How does a small protein grip a site made largely of loops, where positive and negative charges sit side by side among a few nonpolar patches? That is the problem posed by this target, a bacterial 3-keto-disaccharide hydrolase domain-containing protein.

The target sequence is MKKHLSILAAGLVIGAAALQFSTTASGDDGWVTLLDSSKKGDWDEVGKANWAMKDGALVADKLDGKDLSYLVSKNQYKDFQIRAEFWTDEDANSGIFIRCEGNKVIDSKVCYEVNIFDKRPDPTYGTGAIVDVGKVDPMPKAAGKWNVYEITAQGPHFVVTLNGQKTVDAQDSKHANGYIALQYGSGVVKFRKVQIKPL

The starting design, a 76-residue minibinder, is MTKIEELRKFARLYEKVDNFANLSDEEKEAFLKKHGVTEEMKNSPGYKLFIAYAGINEDDRFYSDLDRLLEREAAA

Co-folded model of the target and the binder:
Amino acid sequence: MKKHLSILAAGLVIGAAALQFSTTASGDDGWVTLLDSSKKGDWDEVGKANWAMKDGALVADKLDGKDLSYLVSKNQYKDFQIRAEFWTDEDANSGIFIRCEGNKVIDSKVCYEVNIFDKRPDPTYGTGAIVDVGKVDPMPKAAGKWNVYEITAQGPHFVVTLNGQKTVDAQDSKHANGYIALQYGSGVVKFRKVQIKPL
Amino acid sequence: MTKIEELRKFARLYEKVDNFANLSDEEKEAFLKKHGVTEEMKNSPGYKLFIAYAGINEDDRFYSDLDRLLEREAAA
Repeated sequence: MKKHLSILAAGLVIGAAALQFSTTASGDDGWVTLLDSSKKGDWDEVGKANWAMKDGALVADKLDGKDLSYLVSKNQYKDFQIRAEFWTDEDANSGIFIRCEGNKVIDSKVCYEVNIFDKRPDPTYGTGAIVDVGKVDPMPKAAGKWNVYEITAQGPHFVVTLNGQKTVDAQDSKHANGYIALQYGSGVVKFRKVQIKPL
Repeated sequence: MTKIEELRKFARLYEKVDNFANLSDEEKEAFLKKHGVTEEMKNSPGYKLFIAYAGINEDDRFYSDLDRLLEREAAA
């Protein structure tokens, strides 16, 4: 005995669940908190690192295997502002990946990579840069202190500010929307607040 | 050893490593000494390139940075 109501209810629940994901974390000023000092937040893992909440920050300092680790958002975003607070040691390789066109493979071809890598051998795409899109010269340093990234994406226009200083103002049309991700590659990486405001 | 020769030495070493990034500091140092990496070489672009990517799945970025470094040294 199969009831007509269960099919309709399942369809409506799926639609409502999708809307619930898009609206459940929005704040009064339009900012959605993805991670703060009290909570890791909800992420899908690609690769593996020893991510753990320690002293009010989400911390990783060891990669499990050879694949880099990414914490991938549950939602996709189109136009937005991101504010992220992060700390690194001198050896860190990390980054904030935006408009990732998938959630199984994360790299600078699938996403825009806003880099955190003070020791990148090519420093023009190190810390402050958008890899292959927006160069820095000289490269600012992030190591040894808490830093604030502010990232704006509006259509093909990207602006990156590190600690109040604009590092990238560039245009690129390759990716229009997608996931965001936090990278662990090496060193010590800490995130204590990550917020996004859809525009 | 020229900077180009050091870059190529470290590129060959990169191709031989497996899990270098996850070794302890003592194990990393033993590996480097075994393969003839001196303290003087640790200031070279080749060493910095190797340390950045050795033992992780970043081949595309490694070879892209290697090509840029080789071009820079050839132009000098």

All structures and binding outcomes here are computed, not measured.

At the start, Leu49, Ala52 and Tyr53 in the binder's fourth helix gather around target Pro121. In the following loop, Ile56 and Glu58 rest on target Leu68, while Asn57 hydrogen-bonds to target Lys66 and Asp67. Binder Asp18 also pairs with that lysine. From the fifth helix, Arg61 forms a salt bridge with target Glu113, Asp65 with target Arg120, and Arg68 with target Asp122 and Asp132.

Should I expect R12E/I56S to leave binding intact, or change it? Change it, much for the worse, according to the prediction. Binder Arg12, in the first helix, has no lasting contact with the target, whereas Ile56 lies against target Leu68. A small polar serine may give up that nonpolar contact, but no reliable complex emerges, and the charge reversal could also be responsible.

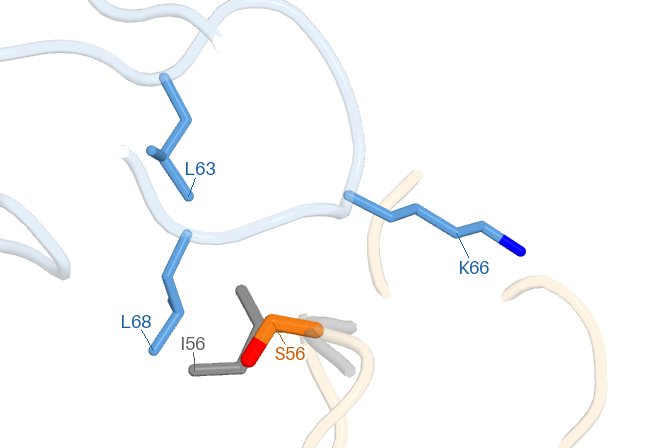
I56S is shown near target Leu63, Lys66 and Leu68, with the old side chain gray, the new one orange and the target's residues blue. Each close-up shows one of several predicted models, with close polar atoms joined by dashes; some don't hold up in repeat predictions, and the text doesn't count them.

Consider K48W/Y53G/E58L/D65K. Does it raise, lower, or preserve binding? It lowers predicted binding sharply, leaving no trustworthy bound arrangement. Binder Lys48 only grazes target Pro121, but the other positions do more. Glycine removes the ring covering target Phe117 and Pro121, leucine replaces the glutamate against target Leu68, and lysine puts a positive charge where an aspartate pairs with target Arg120. Any of these could contribute.

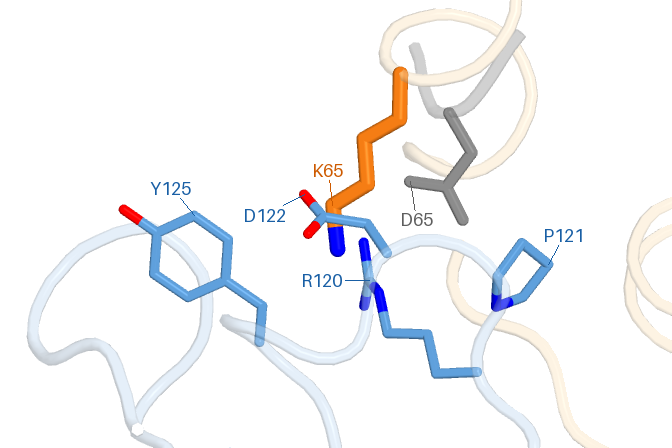
D65K is laid onto the earlier design's pose beside target Arg120, Pro121, Asp122 and Tyr125.

Can A52L/R68K be regarded as beneficial for engaging the target? No, it is predicted to be highly detrimental. Leucine adds bulk where binder Ala52 meets target Pro121. Lysine keeps the charge of binder Arg68 but lacks its flat guanidinium group, which bridges target Asp122 and Asp132. Both mutations look mild, yet the binder can no longer be placed with confidence, and this candidate cannot separate their effects.

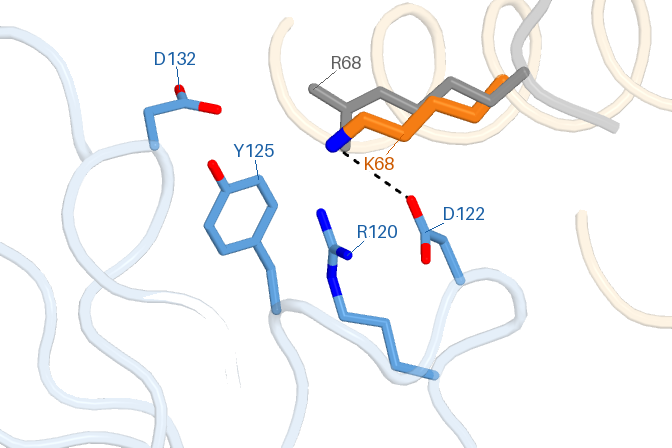
R68K appears with target Arg120, Asp122, Tyr125 and Asp132.

Should I expect N22Q/R61H to leave binding as it is, or alter it? Alter it, for the better in the model, and this becomes the best design so far. Binder Arg61 pairs with target Glu113 but also brings its positive charge close to target Arg120. Histidine still leans on that arginine and hydrogen-bonds to target Ser108 and Glu113, while binder Asp60 gains a salt bridge to target Lys109. Loop position 22 only brushes the target before and after, so relief of repulsion at 61 is a plausible explanation, though neither mutation is tested alone.

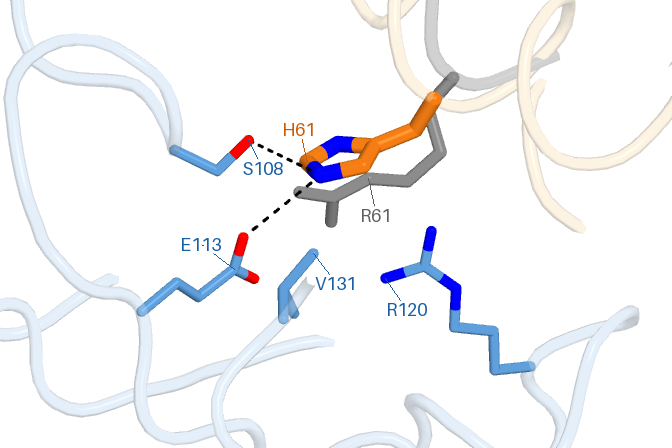
R61H is drawn among target Ser108, Glu113, Arg120 and Val131.

Consider D18G/N57G. Does it strengthen, weaken, or preserve binding? It greatly weakens computed binding. Binder Asp18 gives up its salt bridge and hydrogen bond to target Lys66. Gly57 keeps the backbone-to-backbone hydrogen bond with that lysine, but loses the asparagine's packing against it and the bond to target Asp67. The backbone link alone seems insufficient, and the glycines may also loosen the binder's loops.

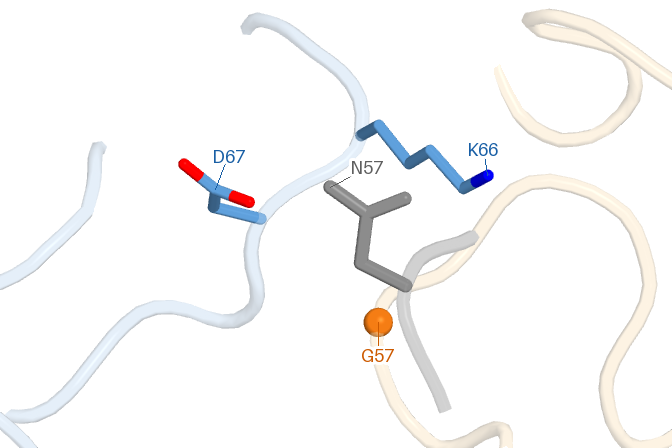
N57G is shown beside target Lys66 and Asp67.

Can Q22T/D65Y be counted as helpful? No, the prediction is far worse, with no dependable placement of the binder. Binder Gln22 merely skims target Gly65 and Lys66, whereas Asp65 nestles against target Arg120, Pro121 and Asp122 and pairs with the arginine. Exchanging that compact acid for a large neutral ring is the likelier cause.

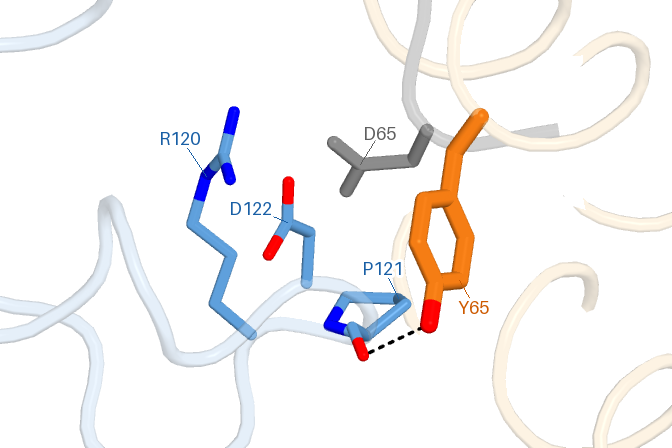
D65Y appears next to target Arg120, Pro121 and Asp122.

Should I expect S64Y/R68Y to leave binding intact, or change it? Change it, for the better by prediction, and both tyrosines are carried forward. Binder Ser64 hardly reaches target Arg120, but Tyr64 settles against target Tyr125. Binder Tyr68 trades the arginine's contact with that tyrosine for a place along target Pro121, Asp122 and Pro123. Salt bridges from binder Arg68 and Arg72 to target Asp122 disappear, which suggests that broad rings against prolines and an aromatic side chain can outweigh charge pairs here.

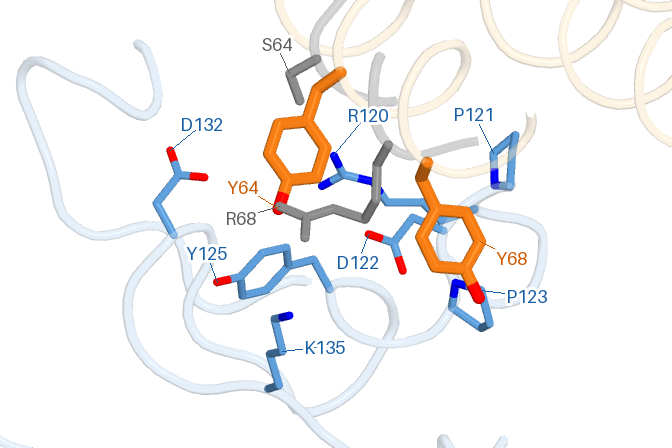
S64Y and R68Y are shown with target residues including Pro121, Asp122, Pro123 and Tyr125.

Consider E6L/F20Y/A21G/L23M. Does it raise, lower, or preserve binding? It raises predicted binding, so all four join the best design so far. Binder position 6 lies in the first helix and the others in a loop, and none holds a steady contact with the target before or after. Elsewhere, binder Gln22 loses a hydrogen bond to the backbone of target Gly65, and binder Glu58 approaches the like charge of target Glu113. These contacts do not explain the gain; an effect on the binder's own fold is possible.

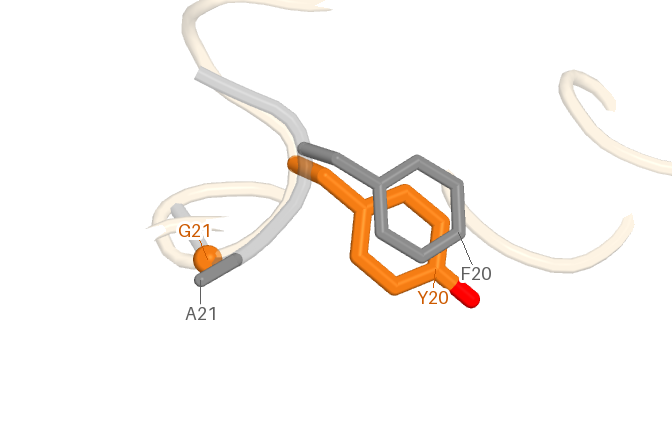
F20Y and A21G are shown with no target residue near enough to draw.

Can A52L/I56V be regarded as beneficial? No, it is modelled as detrimental. Binder Leu52 touches target Phe117 and Pro121 just as alanine does, and Val56 sits against target Leu68, which Ile56 now only grazes. However, binder Leu49 and Tyr53 both lose their hold on target Pro121. The larger residue at 52 may push its neighbors away, and new contacts from binder Tyr64 and Asp65 to target Asp122 apparently do not compensate.

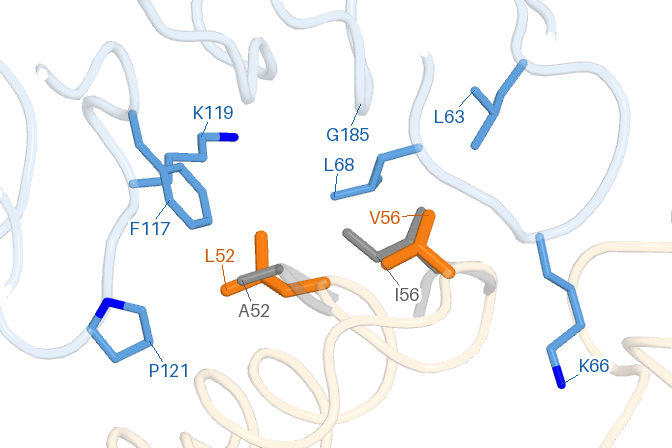
A52L and I56V appear with target residues including Leu68, Phe117 and Pro121.

Should I expect L49Y/H61W to leave binding untouched, or shift it? Shift it, steeply downward in the prediction, with no convincing complex. Binder Leu49 rests on target Pro121, and His61 fits between target Ser108 and Arg120. Both replacements are larger, so crowding is a reasonable guess, though there are no new contacts to confirm it.

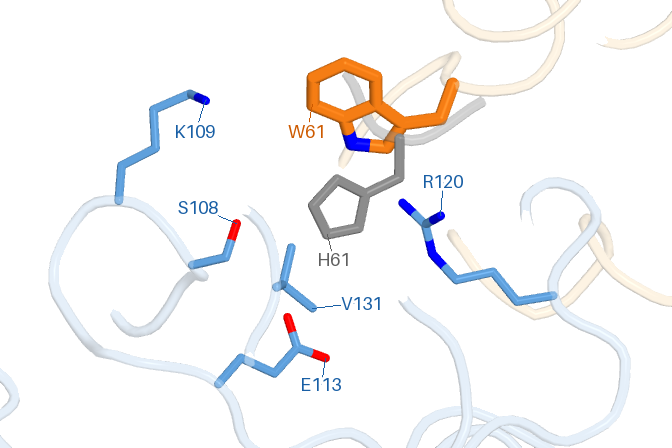
H61W is drawn among target Ser108, Lys109, Glu113, Arg120 and Val131.

Consider D60W/D65E. Does it improve, impair, or preserve binding? It severely impairs modelled binding, and the binder finds no settled position. Tryptophan cannot make the salt bridge from binder Asp60 to target Lys109. Glutamate keeps the charge that binder Asp65 offers target Arg120, but adds a carbon in a close-fitting spot. The lost charge, the added bulk or both could be at fault.

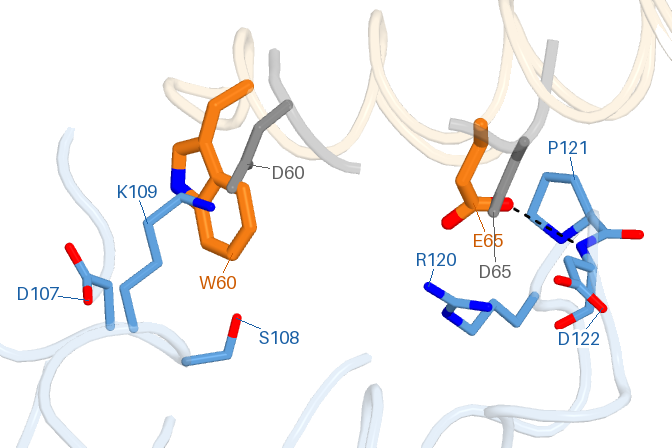
D60W and D65E are shown with target residues including Lys109, Arg120 and Asp122.

Can L49Y/D60Q be seen as an aid to binding? No, it is predicted to do considerable harm. Binder Tyr49 keeps the contact with target Pro121, and Gln60 still touches target Lys109, but without a salt bridge. Binder Asn57 also loses its hydrogen bond to target Asp67, although some contacts form elsewhere. The charge at 60 may matter, but tyrosine at 49 also appears in an earlier poor candidate, so the blame stays open.

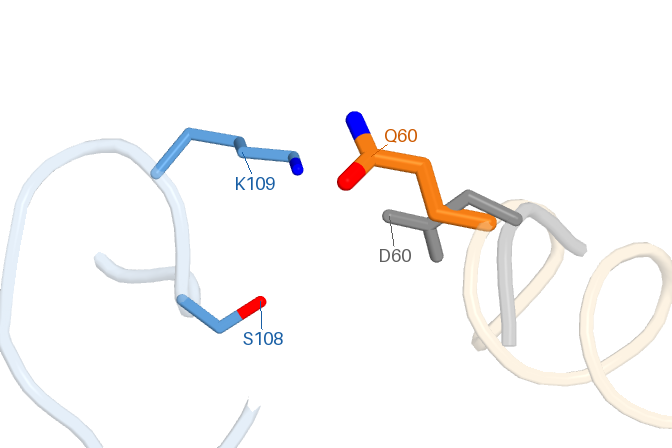
D60Q appears beside target Ser108 and Lys109.

Should I expect D65R/Y68L to leave binding intact, or change it? Change it, drastically for the worse as computed, with no credible bound structure. Arginine at binder position 65 would face target Arg120 with a like charge, and leucine lacks the ring that binder Tyr68 spreads across target Pro121 to Pro123. Lysine, tyrosine, glutamate and arginine at 65 all accompany large predicted losses, which points to a need for aspartate, although each comes with other mutations.

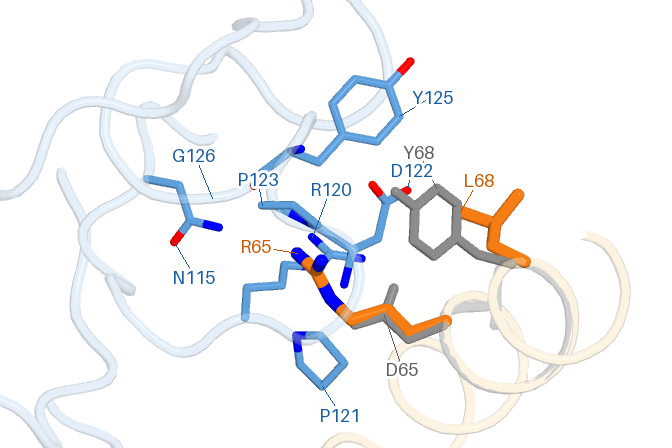
D65R and Y68L are laid onto the earlier design's pose near target residues including Arg120, Pro121, Asp122 and Pro123.

Consider Y64K/Y68R. Does it raise, lower, or preserve binding? It lowers predicted binding. Binder Lys64 exchanges the tyrosine's contact with target Tyr125 for a salt bridge to target Asp132. Binder Arg68 pairs with target Asp122 and Asp132 and touches Tyr125, but leaves the prolines and approaches the positive target Arg120. Even with binder Arg72 pairing with target Asp122 again, the added salt bridges seem worth less than the aromatic packing they replace.

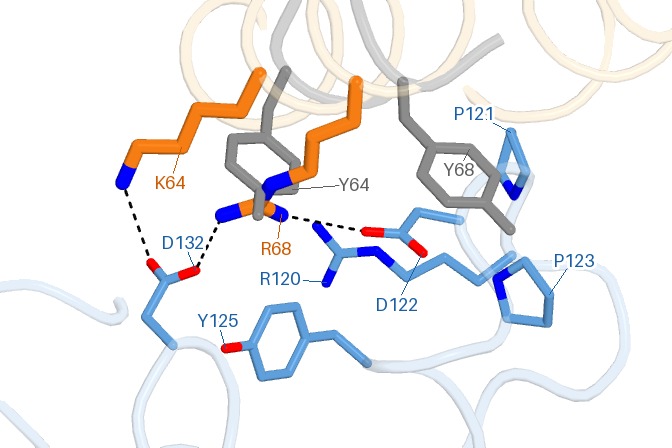
Y64K and Y68R are drawn with target Arg120, Pro121, Asp122, Pro123, Tyr125 and Asp132.

Can I56V/E58N/H61Y/L69F be regarded as favorable? No, it is expected to be strongly unfavorable. Binder Val56 meets target Leu63 and Leu68, and Phe69 meets target Pro121. However, binder Asn58 loses the glutamate's firm contact with target Leu68 and its hydrogen bond to target Asn93. Binder Tyr61 bonds to target Glu113 but gives up Ser108 and Arg120, and binder Tyr68 slips off both target prolines. The new nonpolar contacts apparently cannot cover such widespread losses.

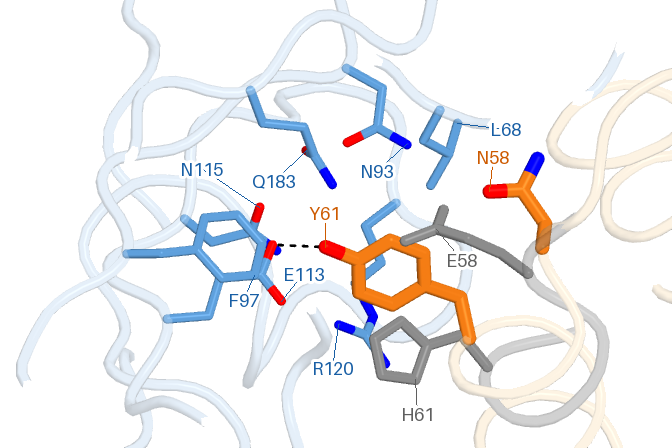
E58N and H61Y appear with target residues including Leu68, Asn93, Glu113 and Arg120.

Should I expect L49D/I56M/N57Q/E58I to preserve binding, or change it? Change it, very much for the worse in the model, which yields no reliable complex. Aspartate puts a charge where binder Leu49 meets the nonpolar target Pro121. The other mutations rebuild the binder loop that runs along target Lys66, Asp67, Leu68 and Asn93, probably disturbing its hydrogen bonds. Their separate shares are unknown.

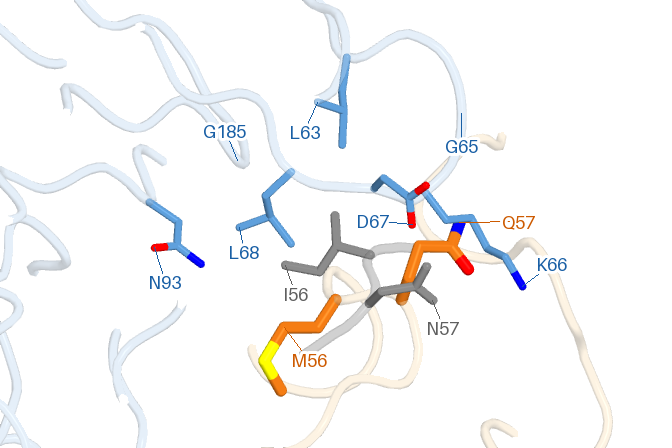
I56M and N57Q are laid onto the earlier design's pose near target residues including Lys66, Asp67 and Leu68.

Which design comes out best overall? The one carrying E6L/F20Y/A21G/N22Q/L23M/R61H/S64Y/R68Y, which has a confidently modelled interface and is predicted to bind far better than the start.

Its sequence is MTKIELLRKFARLYEKVDNYGQMSDEEKEAFLKKHGVTEEMKNSPGYKLFIAYAGINEDDHFYYDLDYLLEREAAA

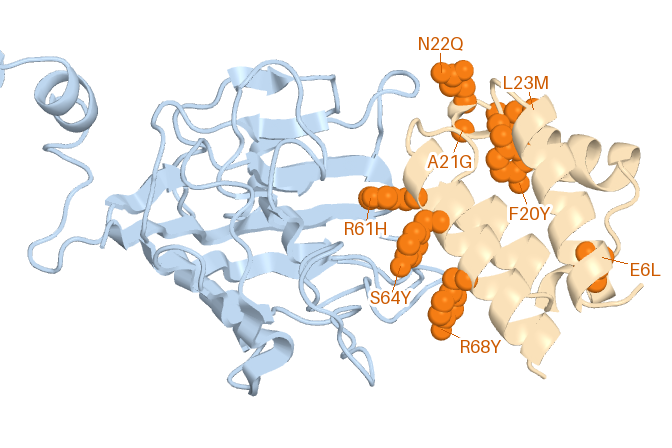
The whole final complex is shown with the target pale blue, the binder pale orange and the side chains that differ from the start as orange spheres.

What, then, does this target want from a binder? The predictions favor surrounding target Pro121 and Phe117 with nonpolar surface, supplied by binder Leu49, a small Ala52 and Tyr53, which also hydrogen-bonds to target Arg120. On the binder's fifth helix, they favor short acids at 60 and 65 facing target Lys109 and Arg120, a compact histidine at 61 beside target Ser108, and tyrosines at 64 and 68 over target Tyr125 and the prolines. In the binder's loops, they favor Asp18 and Asn57 holding target Lys66, with Asn57 also bonding to target Asp67 and Glu58 reaching target Leu68 and Asn93.

Because every candidate combines mutations, these preferences remain inferences. The predictions argue against replacing binder Asp65, adding bulk at 49, 52 or 61, stripping the loops of their polar side chains, and trading the tyrosines at 64 and 68 for more salt bridges.